# A helical minibinder against a Knl1 RWD domain

The starting design is a 63-residue minibinder with three helices, two of which lie against its target, a Knl1 C-terminal RWD domain-containing protein. All structures and effects described here come from computational models, and none has been checked by experiment.

Target sequence: MLHLTWLVCLCRELSDLEAQNEQMLVQMNQLKEEEKSCQELVEKYDFTEWEITEWREQQAVFNFLYDSIELTVVFGPPIDGDVFGEDPSRKIVSLNFESLLDEEKAPPSSCLVQRLIFQFIESQGCWQEKCPTLYYLPQVLHDVSLVVSRCRILGEEIEFLERWGGKFNLLKTAISDTRVKLLFSASTVFAKFEVTLSLSANYPSASLPFTVQNQIGNIGEEEVSAVLSSVPVGYHYLRRIVSLIHQNLLQDPR

Starting binder sequence: MSELEKLKEELRRKAREFVRDFKSKISPQDALYILIFLLPQMKSLRAVKRAMKILDEIIEESR

A model of the two together, with the target as the first chain:
């Protein structure tokens, strides 16, 4: 005997609306006319943290970050039984993350983003222990997506500084391993110095360890530390650091 | 909310049609898993479109 309650509850969104579902069909038709006008906005926000690319009997494959990271999830034997009322308990045999980035062609900022993400992935230890069954897979996808999103935004911030850094007296932005080197040069205040910031997958949630190499003038770690201590962590943290160094240390005192 | 919700509703409709033949087929479990546990996290049209392709493949393999 089927349990009528779960069928009716499932249909509360799906099947009860079958009888009253004409309203939703009308809404869908009205929204079709907006499809063309919304394409530009969709393209700006069409980046997703993960996407399914394969689902077979033995495995599923997910991609992250413009298909540059691949997660392969290998399933154990199918479980026969009543699906109704049970949490998904099919075993996961393994989870394997693989970088698909072509490091010879990729910009340095993309390589940095990849390194930070894989440092996080490796720091978590055995993923199968965190995800022994399908019940846990959505959480794994979510946790990895948060890190990917933060690191992607960091990459975009570095690209912004590479392209527009001249407005902030930023002569050069260079990447070494997981560090960003920012060379500031302002002849109007007789200053040239390099700030090296250490990045992690926790960006932008924690302050950044840094060092300063002074080349011209008197700006050193004390001066930079005073500025950085006033910059709250969070959205566009790196860009805000550069902006405040420019504003507080590189402006003509007149 | 318009285009993404439209695609989510189309995916739900396909899943309902597939589940109607739920009896005796293993692939309905996979479709239900995707719909219940994965779809809520999908935040882009591209992710939903890829999921629709996967659901279509599951349905085709079930025939």
């Amino acid at each position: 005997m089927l349990h009528l309650t779960w069928l009716v509850c499932l249909c509360r969104e799906l099947s009860d609306l079958e009888a009253q579902n004409e309203q939703m069909l009308v809404q869908m038709n009205q929204l079709k006319e907006e499809e063309k006008s919304c394409q530009e906005l969709v393209e700006k926000y069409d980046f997703t943290e993960w996407e399914i690319t394969e689902w077979r009997e033995q495995q599923a494959v997910f991609n992250f970050l413009y298909d540059s990271i691949e997660l392969t999830v290998v399933f154990g034997p199918p479980i026969d039984g009543d699906v109704f009322g049970e949490d998904p308990s099919r075993k996961i045999v393994s989870l394997n993350f693989e970088s698909l980035l072509d490091e010879e062609k990729a910009p340095p900022s993309s390589c940095l983003v990849q390194r930070l993400i894989f440092q996080f992935i490796e720091s978590q230890g055995c993923w199968q222990e965190k995800c022994p069954t399908l019940y846990y897979l959505p959480q794994v996808l979510h946790d990895v997506s948060l890190v990917v999103s933060r690191c992607r935004i960091l990459g975009e911030e570095i690209e912004f500084l590479e392209r527009w850094g001249g407005k902030f007296n930023l002569l050069k932005t260079a990447i070494s391993d997981t560090r960003v080197k920012l060379l500031f040069s302002a002849s109007t205040v007789f200053a040239k110095f390099e700030v090296t910031l250490s990045l992690s997958a926790n960006y932008p949630s924690a302050s950044l360890p840094f060092t300063v190499q002074n080349q011209i003038g008197n700006i050193g770690e004390e001066e930079v530390s005073a500025v950085l201590s006033s910059v709250p962590v969070g959205y566009h943290y790196l860009r805000r650091i550069v902006s405040l160094i420019h504003q507080n240390l590189l402006q003509d005192p007149r | 909310m318009s285009e993404l919700e439209k695609l989510k509703e189309e995916l739900r409709r396909k899943a309902r049609e597939f589940v109607r033949d739920f009896k005796s087929k293993i692939s309905p479990q996979d479709a239900l898993y995707i719909l219940i546990f994965l779809l809520p996290q999908m935040k882009s049209l591209r992710a939903v479109k890829r999921a629709m392709k996967i659901l279509d493949e599951i349905i085709e393999e079930s025939r």

Binder helix 2 covers a largely hydrophobic patch that includes target W50, W55, F62, P88, L134 and P138. Helix 3 runs along a neighbouring target strand, where binder R46 and R50 form salt bridges with target E51 and D67. Each variant is built on and compared with the reference, the best design up to that point.

## Helix 3 and the loop before it

What does A47S do, given that binder A47 in helix 3 packs against target T48?

Result: Predicted binding is reduced, and the variant has no reliable placement on the target. A small nonpolar side chain may suit this contact better than a hydroxyl, and serine is also less favorable in a helix.

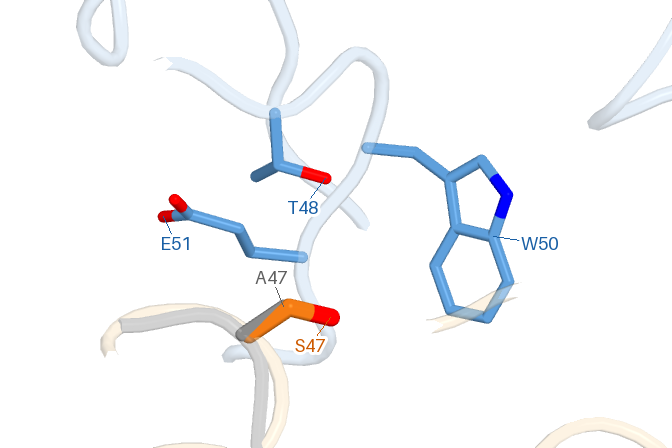
A47S is overlaid on the earlier pose near target T48, W50 and E51, with the old side chain gray, the new one orange and target residues blue. Here and below, any dashes link polar atoms that lie close in one sampled model; the description keeps to bonds found in a majority of the models.

How do K43M, R50M and E61M fare together? Binder K43 grazes target T48, R50 pairs with target E51 and D67, and E61 has no lasting contact.

Result: This is expected to be a much weaker binder, and its pose is uncertain. Methionine cannot form the salt bridges of R50, a plausible cause, though the three edits cannot be separated.

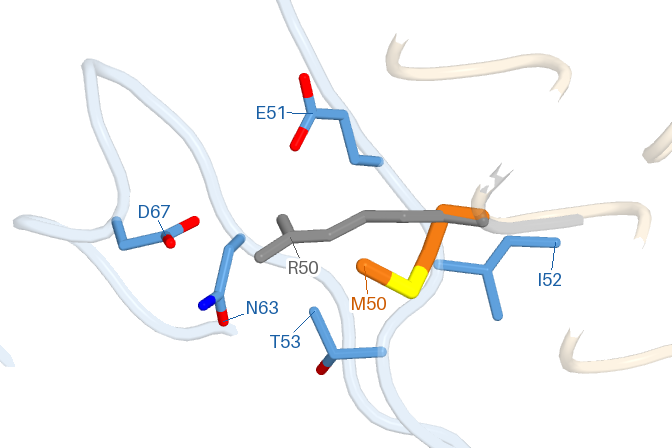
R50M is overlaid on the earlier pose beside target E51, T53 and D67.

What follows from S44D, where the binder's loop serine lightly brushes target D46, F47, T48 and E51?

Result: Predicted affinity is far lower, with no dependable pose. Nearby target acids could repel aspartate, or the loop may simply need serine's small size and hydrogen bonding.

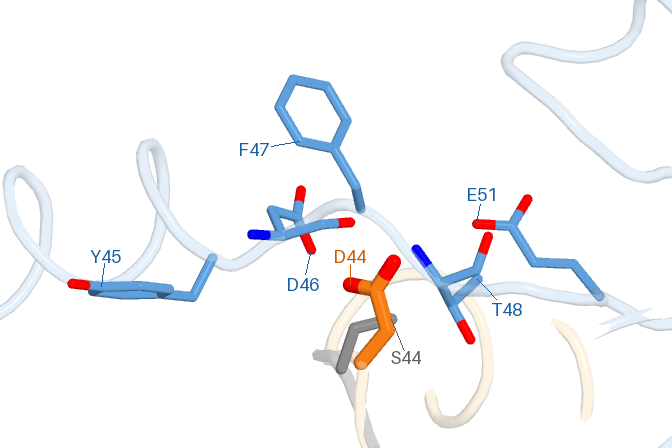
S44D is overlaid on the earlier pose near target D46, F47, T48 and E51.

## Helix 2 and its incoming loop

What happens with K23G, at a binder loop position that makes no steady target contact?

Result: The variant comes out ahead in the prediction and becomes the reference. G23 makes no steady contact either, but the pose shifts, bringing binder Q41 against target P138 and binder R50 against target T53. Glycine may allow a loop shape that seats the helices better.

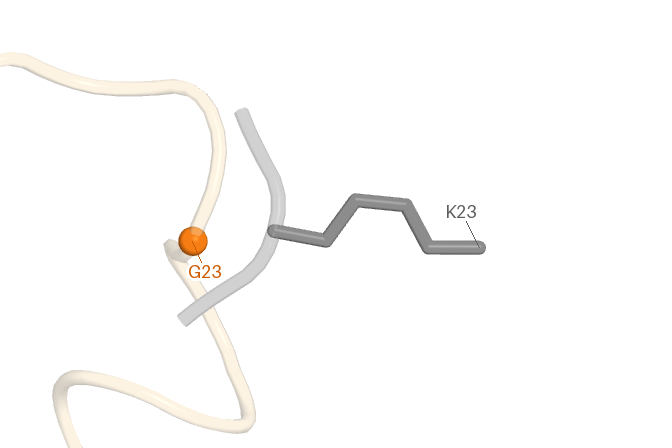
K23G is shown with no target residue close enough to draw.

What is the effect of Y33I? Binder Y33 packs against target W55, P88 and L134 and hydrogen-bonds to the L134 backbone.

Result: The modelled interface deteriorates sharply, and no convincing pose emerges. Isoleucine is shorter and branched, so it probably cannot span this pocket as an aromatic ring does.

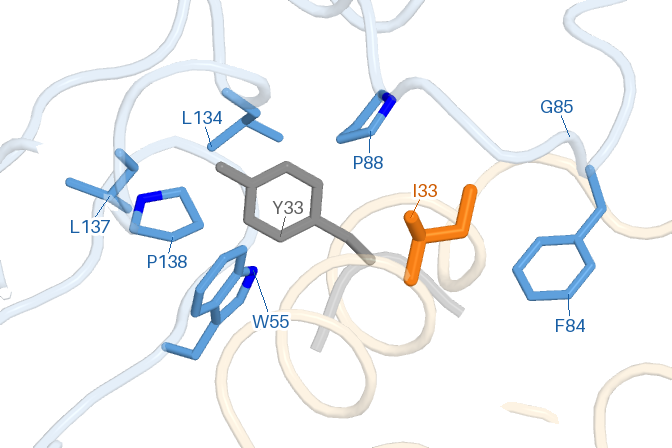
Y33I is shown among target W55, P88, L134 and P138.

How does the combination I26S, Y33F and I36K compare? Binder I26 rests on target P78, Y33 occupies the pocket just described, and I36 has no steady contact.

Result: Predicted binding is improved, and all three edits are carried forward. F33 loses the hydrogen bond but keeps the ring's packing and adds target P138. S26 leaves target P78, and K36 just reaches target G85. Binder V19 and I58 gain contacts with target F84 and W55 respectively, while the two contacts gained with K23G disappear. No single edit can be credited, but the tyrosine hydroxyl appears dispensable.

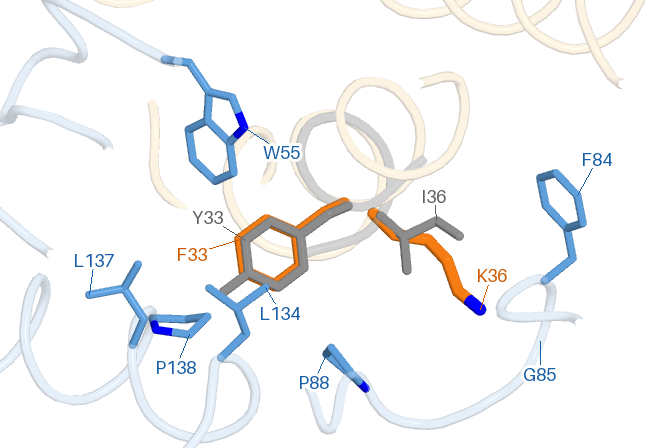
Y33F and I36K are shown near target W55, G85, P88, L134 and P138.

## Helix 3 and the middle of the interface

What comes of E57K, a charge reversal at a binder helix 3 position with no steady target contact?

Result: Predicted binding is essentially unchanged, so the reference stays. K57 also stays clear of the target, which probably explains why its charge matters little.

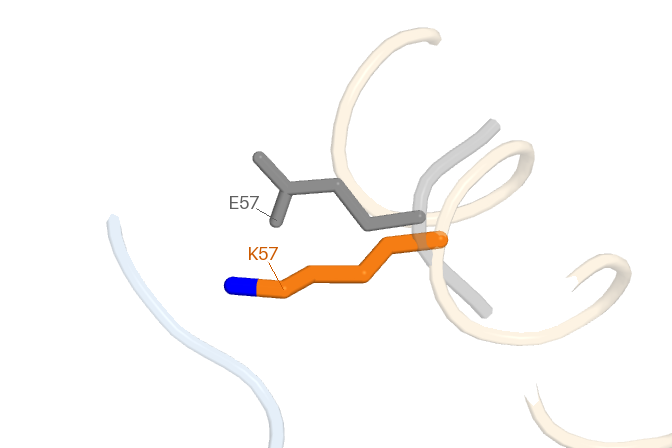
E57K is shown with no target residue within drawing range.

What do F37Y, L38K and A47I do together? Binder F37 lies on target P88, L38 on target W50 and F62, and A47 on target T48.

Result: The variant falls far behind in the prediction and lacks a trustworthy pose. Burying lysine among aromatic rings is a likely cost, although the added hydroxyl at 37 or bulk at 47 could contribute.

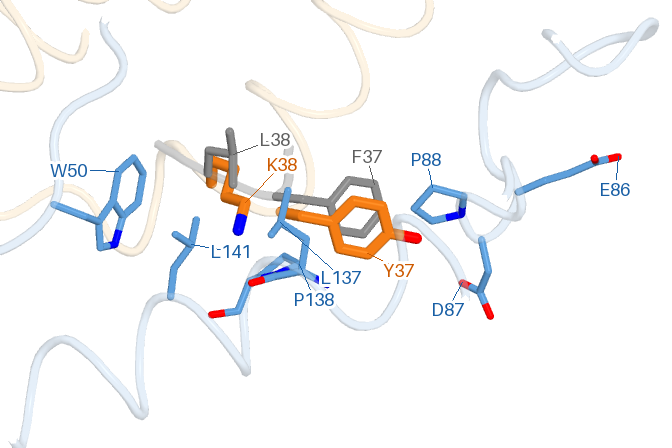
L38K and F37Y are overlaid on the earlier pose near target W50, P88, P138 and L141.

How does S44K fare, putting a positive charge where binder S44 skims target F47, T48 and E51?

Result: Predicted affinity drops steeply, and the placement is unresolved. Since aspartate also does poorly here, size or loop geometry seems a better explanation than charge repulsion alone.

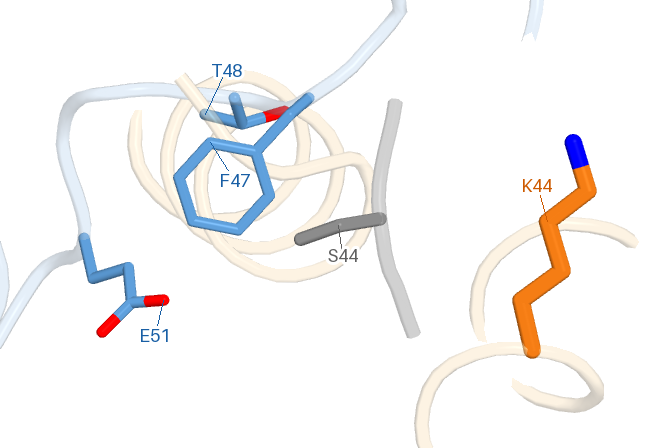
S44K is overlaid on the earlier pose beside target F47, T48 and E51.

What does D30N change, given that binder D30 in helix 2 packs against target W55 and hydrogen-bonds to it?

Result: The variant is expected to be a weaker binder. N30 keeps the packing but loses the hydrogen bond. Binder L38 gains target P138, while binder Q29 loses target V83. A carboxylate is probably the better acceptor for the tryptophan's NH.

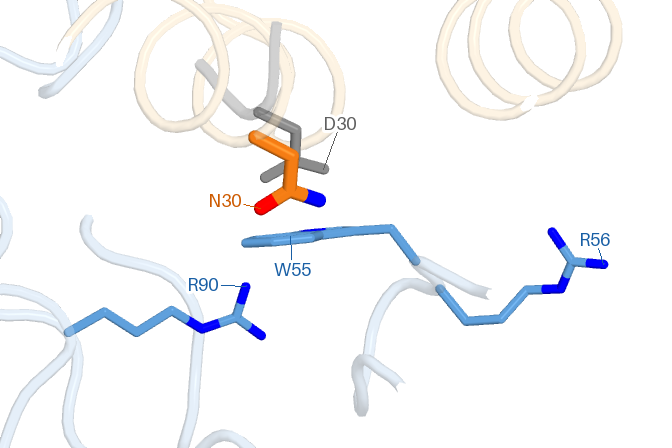
D30N is shown beside target W55, R56 and R90.

What about F33M, K43D and S44L together? Binder F33 contacts target W55, P88, L134 and P138. Binder K43 now forms a salt bridge with target D46 and a backbone hydrogen bond to target T48, both close to where S44 lightly touches the target.

Result: Predicted binding is greatly reduced, with no well-defined pose. Losing the ring, placing an acid opposite target D46 and enlarging residue 44 could each be responsible.

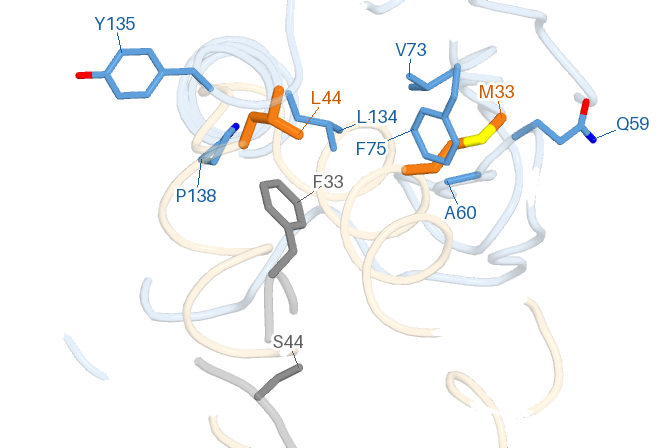
F33M and S44L are overlaid on the earlier pose, with target F75, L134, Y135 and P138 among the residues drawn.

## Helix 2 and its flanking loops

What happens with P28A, near the start of binder helix 2, where proline has no steady target contact?

Result: Predicted affinity is much higher, and this variant becomes the reference. A28 has no steady contact either, so direct interactions do not explain the gain. Alanine may let the start of the helix settle into a more suitable shape.

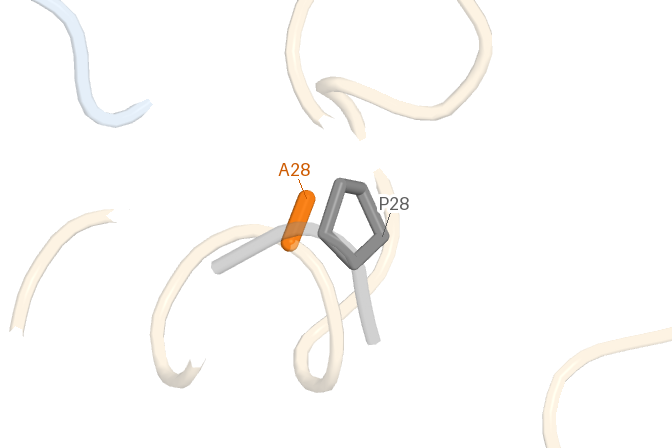
P28A is shown with no target residue near enough to include.

What is the effect of S44E, now that binder S44 only grazes target E51?

Result: The variant comes out far behind in the prediction, without a reliable pose. Aspartate, lysine and glutamate have each been costly alone, suggesting that serine fits a tight space or helps start helix 3.

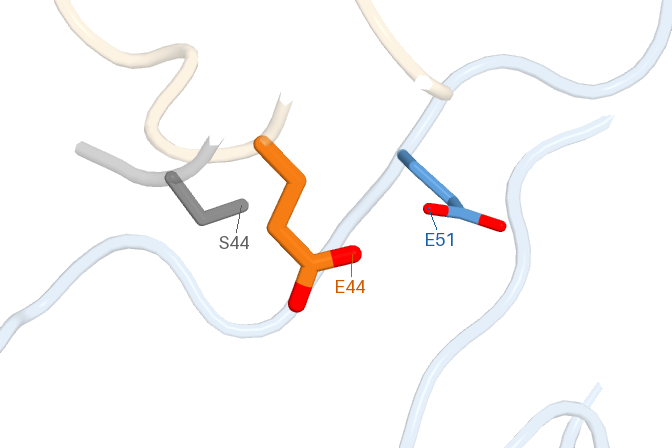
S44E is shown next to target E51.

How does Q29Y compare? Binder Q29 hydrogen-bonds to the backbone of target I79 and packs against target V83.

Result: Predicted affinity is about the same, and the reference is kept. Y29 trades those contacts for packing on target P88. Binder S26 gains target P78, while binder F33 and I34 lose target L137 and I52 respectively. The gains and losses seem to cancel.

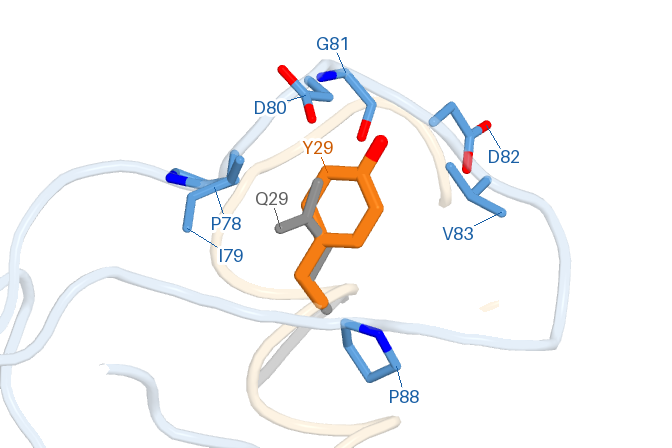
Q29Y is shown beside target I79, V83 and P88.

What does I34N do, where binder I34 nestles against target I52 and W55?

Result: The modelled interface deteriorates greatly, and the pose becomes uncertain. A polar amide probably replaces the hydrophobic packing poorly, and asparagine may also weaken the helix.

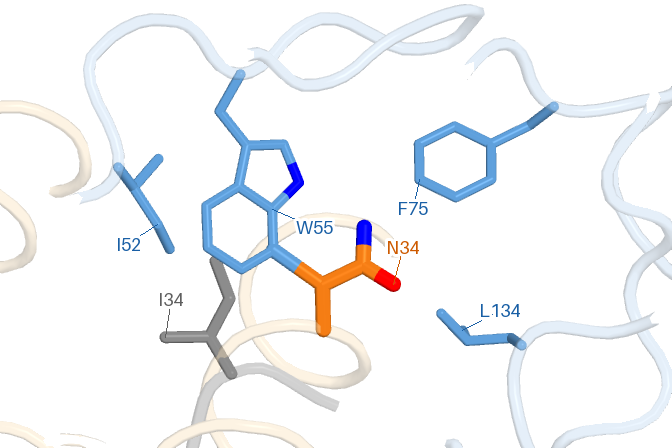
I34N is shown among target I52, W55, F75 and L134.

What follows from G23K, which restores the original lysine where binder G23 has no steady contact?

Result: Predicted binding is reduced. K23 remains off the target; binder K25 gains target V83, and binder L38 replaces I34 against target I52. Glycine is thus preferred in two backgrounds, which supports an indirect effect through loop shape.

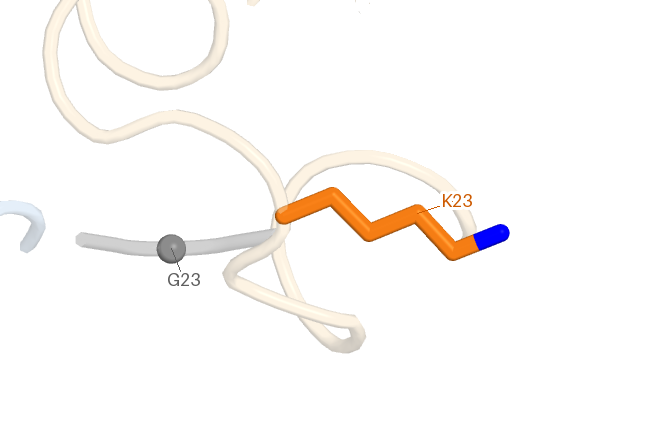
G23K is shown with the old binder overlaid on the new pose and no target residue close enough to draw.

## Around target W50 and W55

What happens with M42A, given that binder M42, just after helix 2, packs against target W50?

Result: A much weaker binder is expected. A42 no longer reaches target W50 and only brushes target T48. Binder Q29 loses its hydrogen bond to target I79, and binder I34 loses target I52. The long methionine probably helps anchor the whole helix.

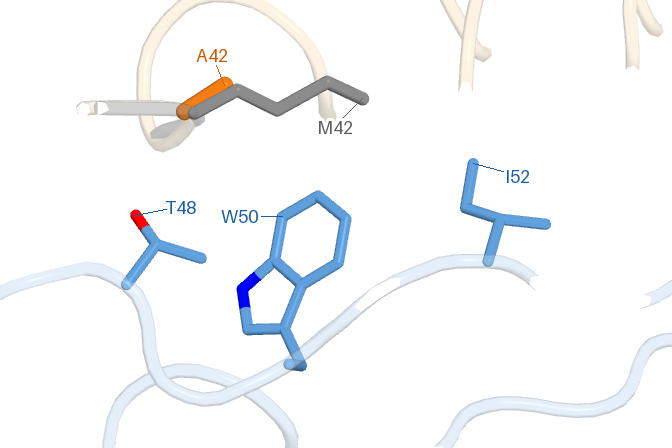
M42A is shown near target T48, W50 and I52.

How do D30W, L38M and Q41Y fare together? Binder D30 hydrogen-bonds to target W55 and now forms a salt bridge with target R90. Binder L38 packs on target W50 and F62, and Q41 hydrogen-bonds to target T48, W50 and P138.

Result: Predicted affinity is far lower, and no clear pose is found. Large rings at 30 and 41 may disrupt hydrogen bonds and crowd the interface, but no edit is isolated.

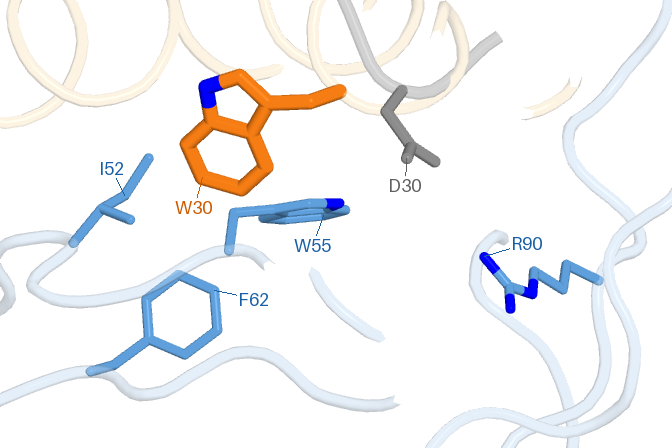
D30W is overlaid on the earlier pose near target I52, W55, F62 and R90.

## What the target favors

The best design is the P28A variant, carrying K23G, I26S, P28A, Y33F and I36K. It comes out far ahead of the start in the prediction, with a confidently modelled interface.

Final binder sequence: MSELEKLKEELRRKAREFVRDFGSKSSAQDALFILKFLLPQMKSLRAVKRAMKILDEIIEESR

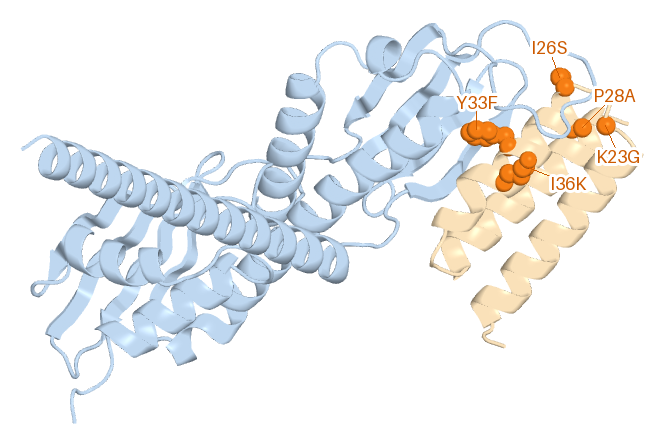
The final complex shows the target in pale blue, the binder in pale orange and side chains that differ from the start as orange spheres.

The predictions favor a hydrophobic binder face over target W50 and W55, with an aromatic ring at 33, isoleucine at 34 and a long nonpolar side chain at 42. Binder D30 supplies an acid for target W55 and R90. Binder F37, L38, Q41, K43 and R50 also look worth keeping, though they were changed only in combinations, and the unedited R46 joins R50 against target E51 and D67.

Small residues are favored in and around the binder's loops: glycine at 23, alanine at 28 and 47, and serine at 44. Positions 29 and 57 tolerate the substitutions tried. The predictions argue against enlarging residue 44, putting polar groups into the hydrophobic face, or shortening the side chains that cover the target's tryptophans.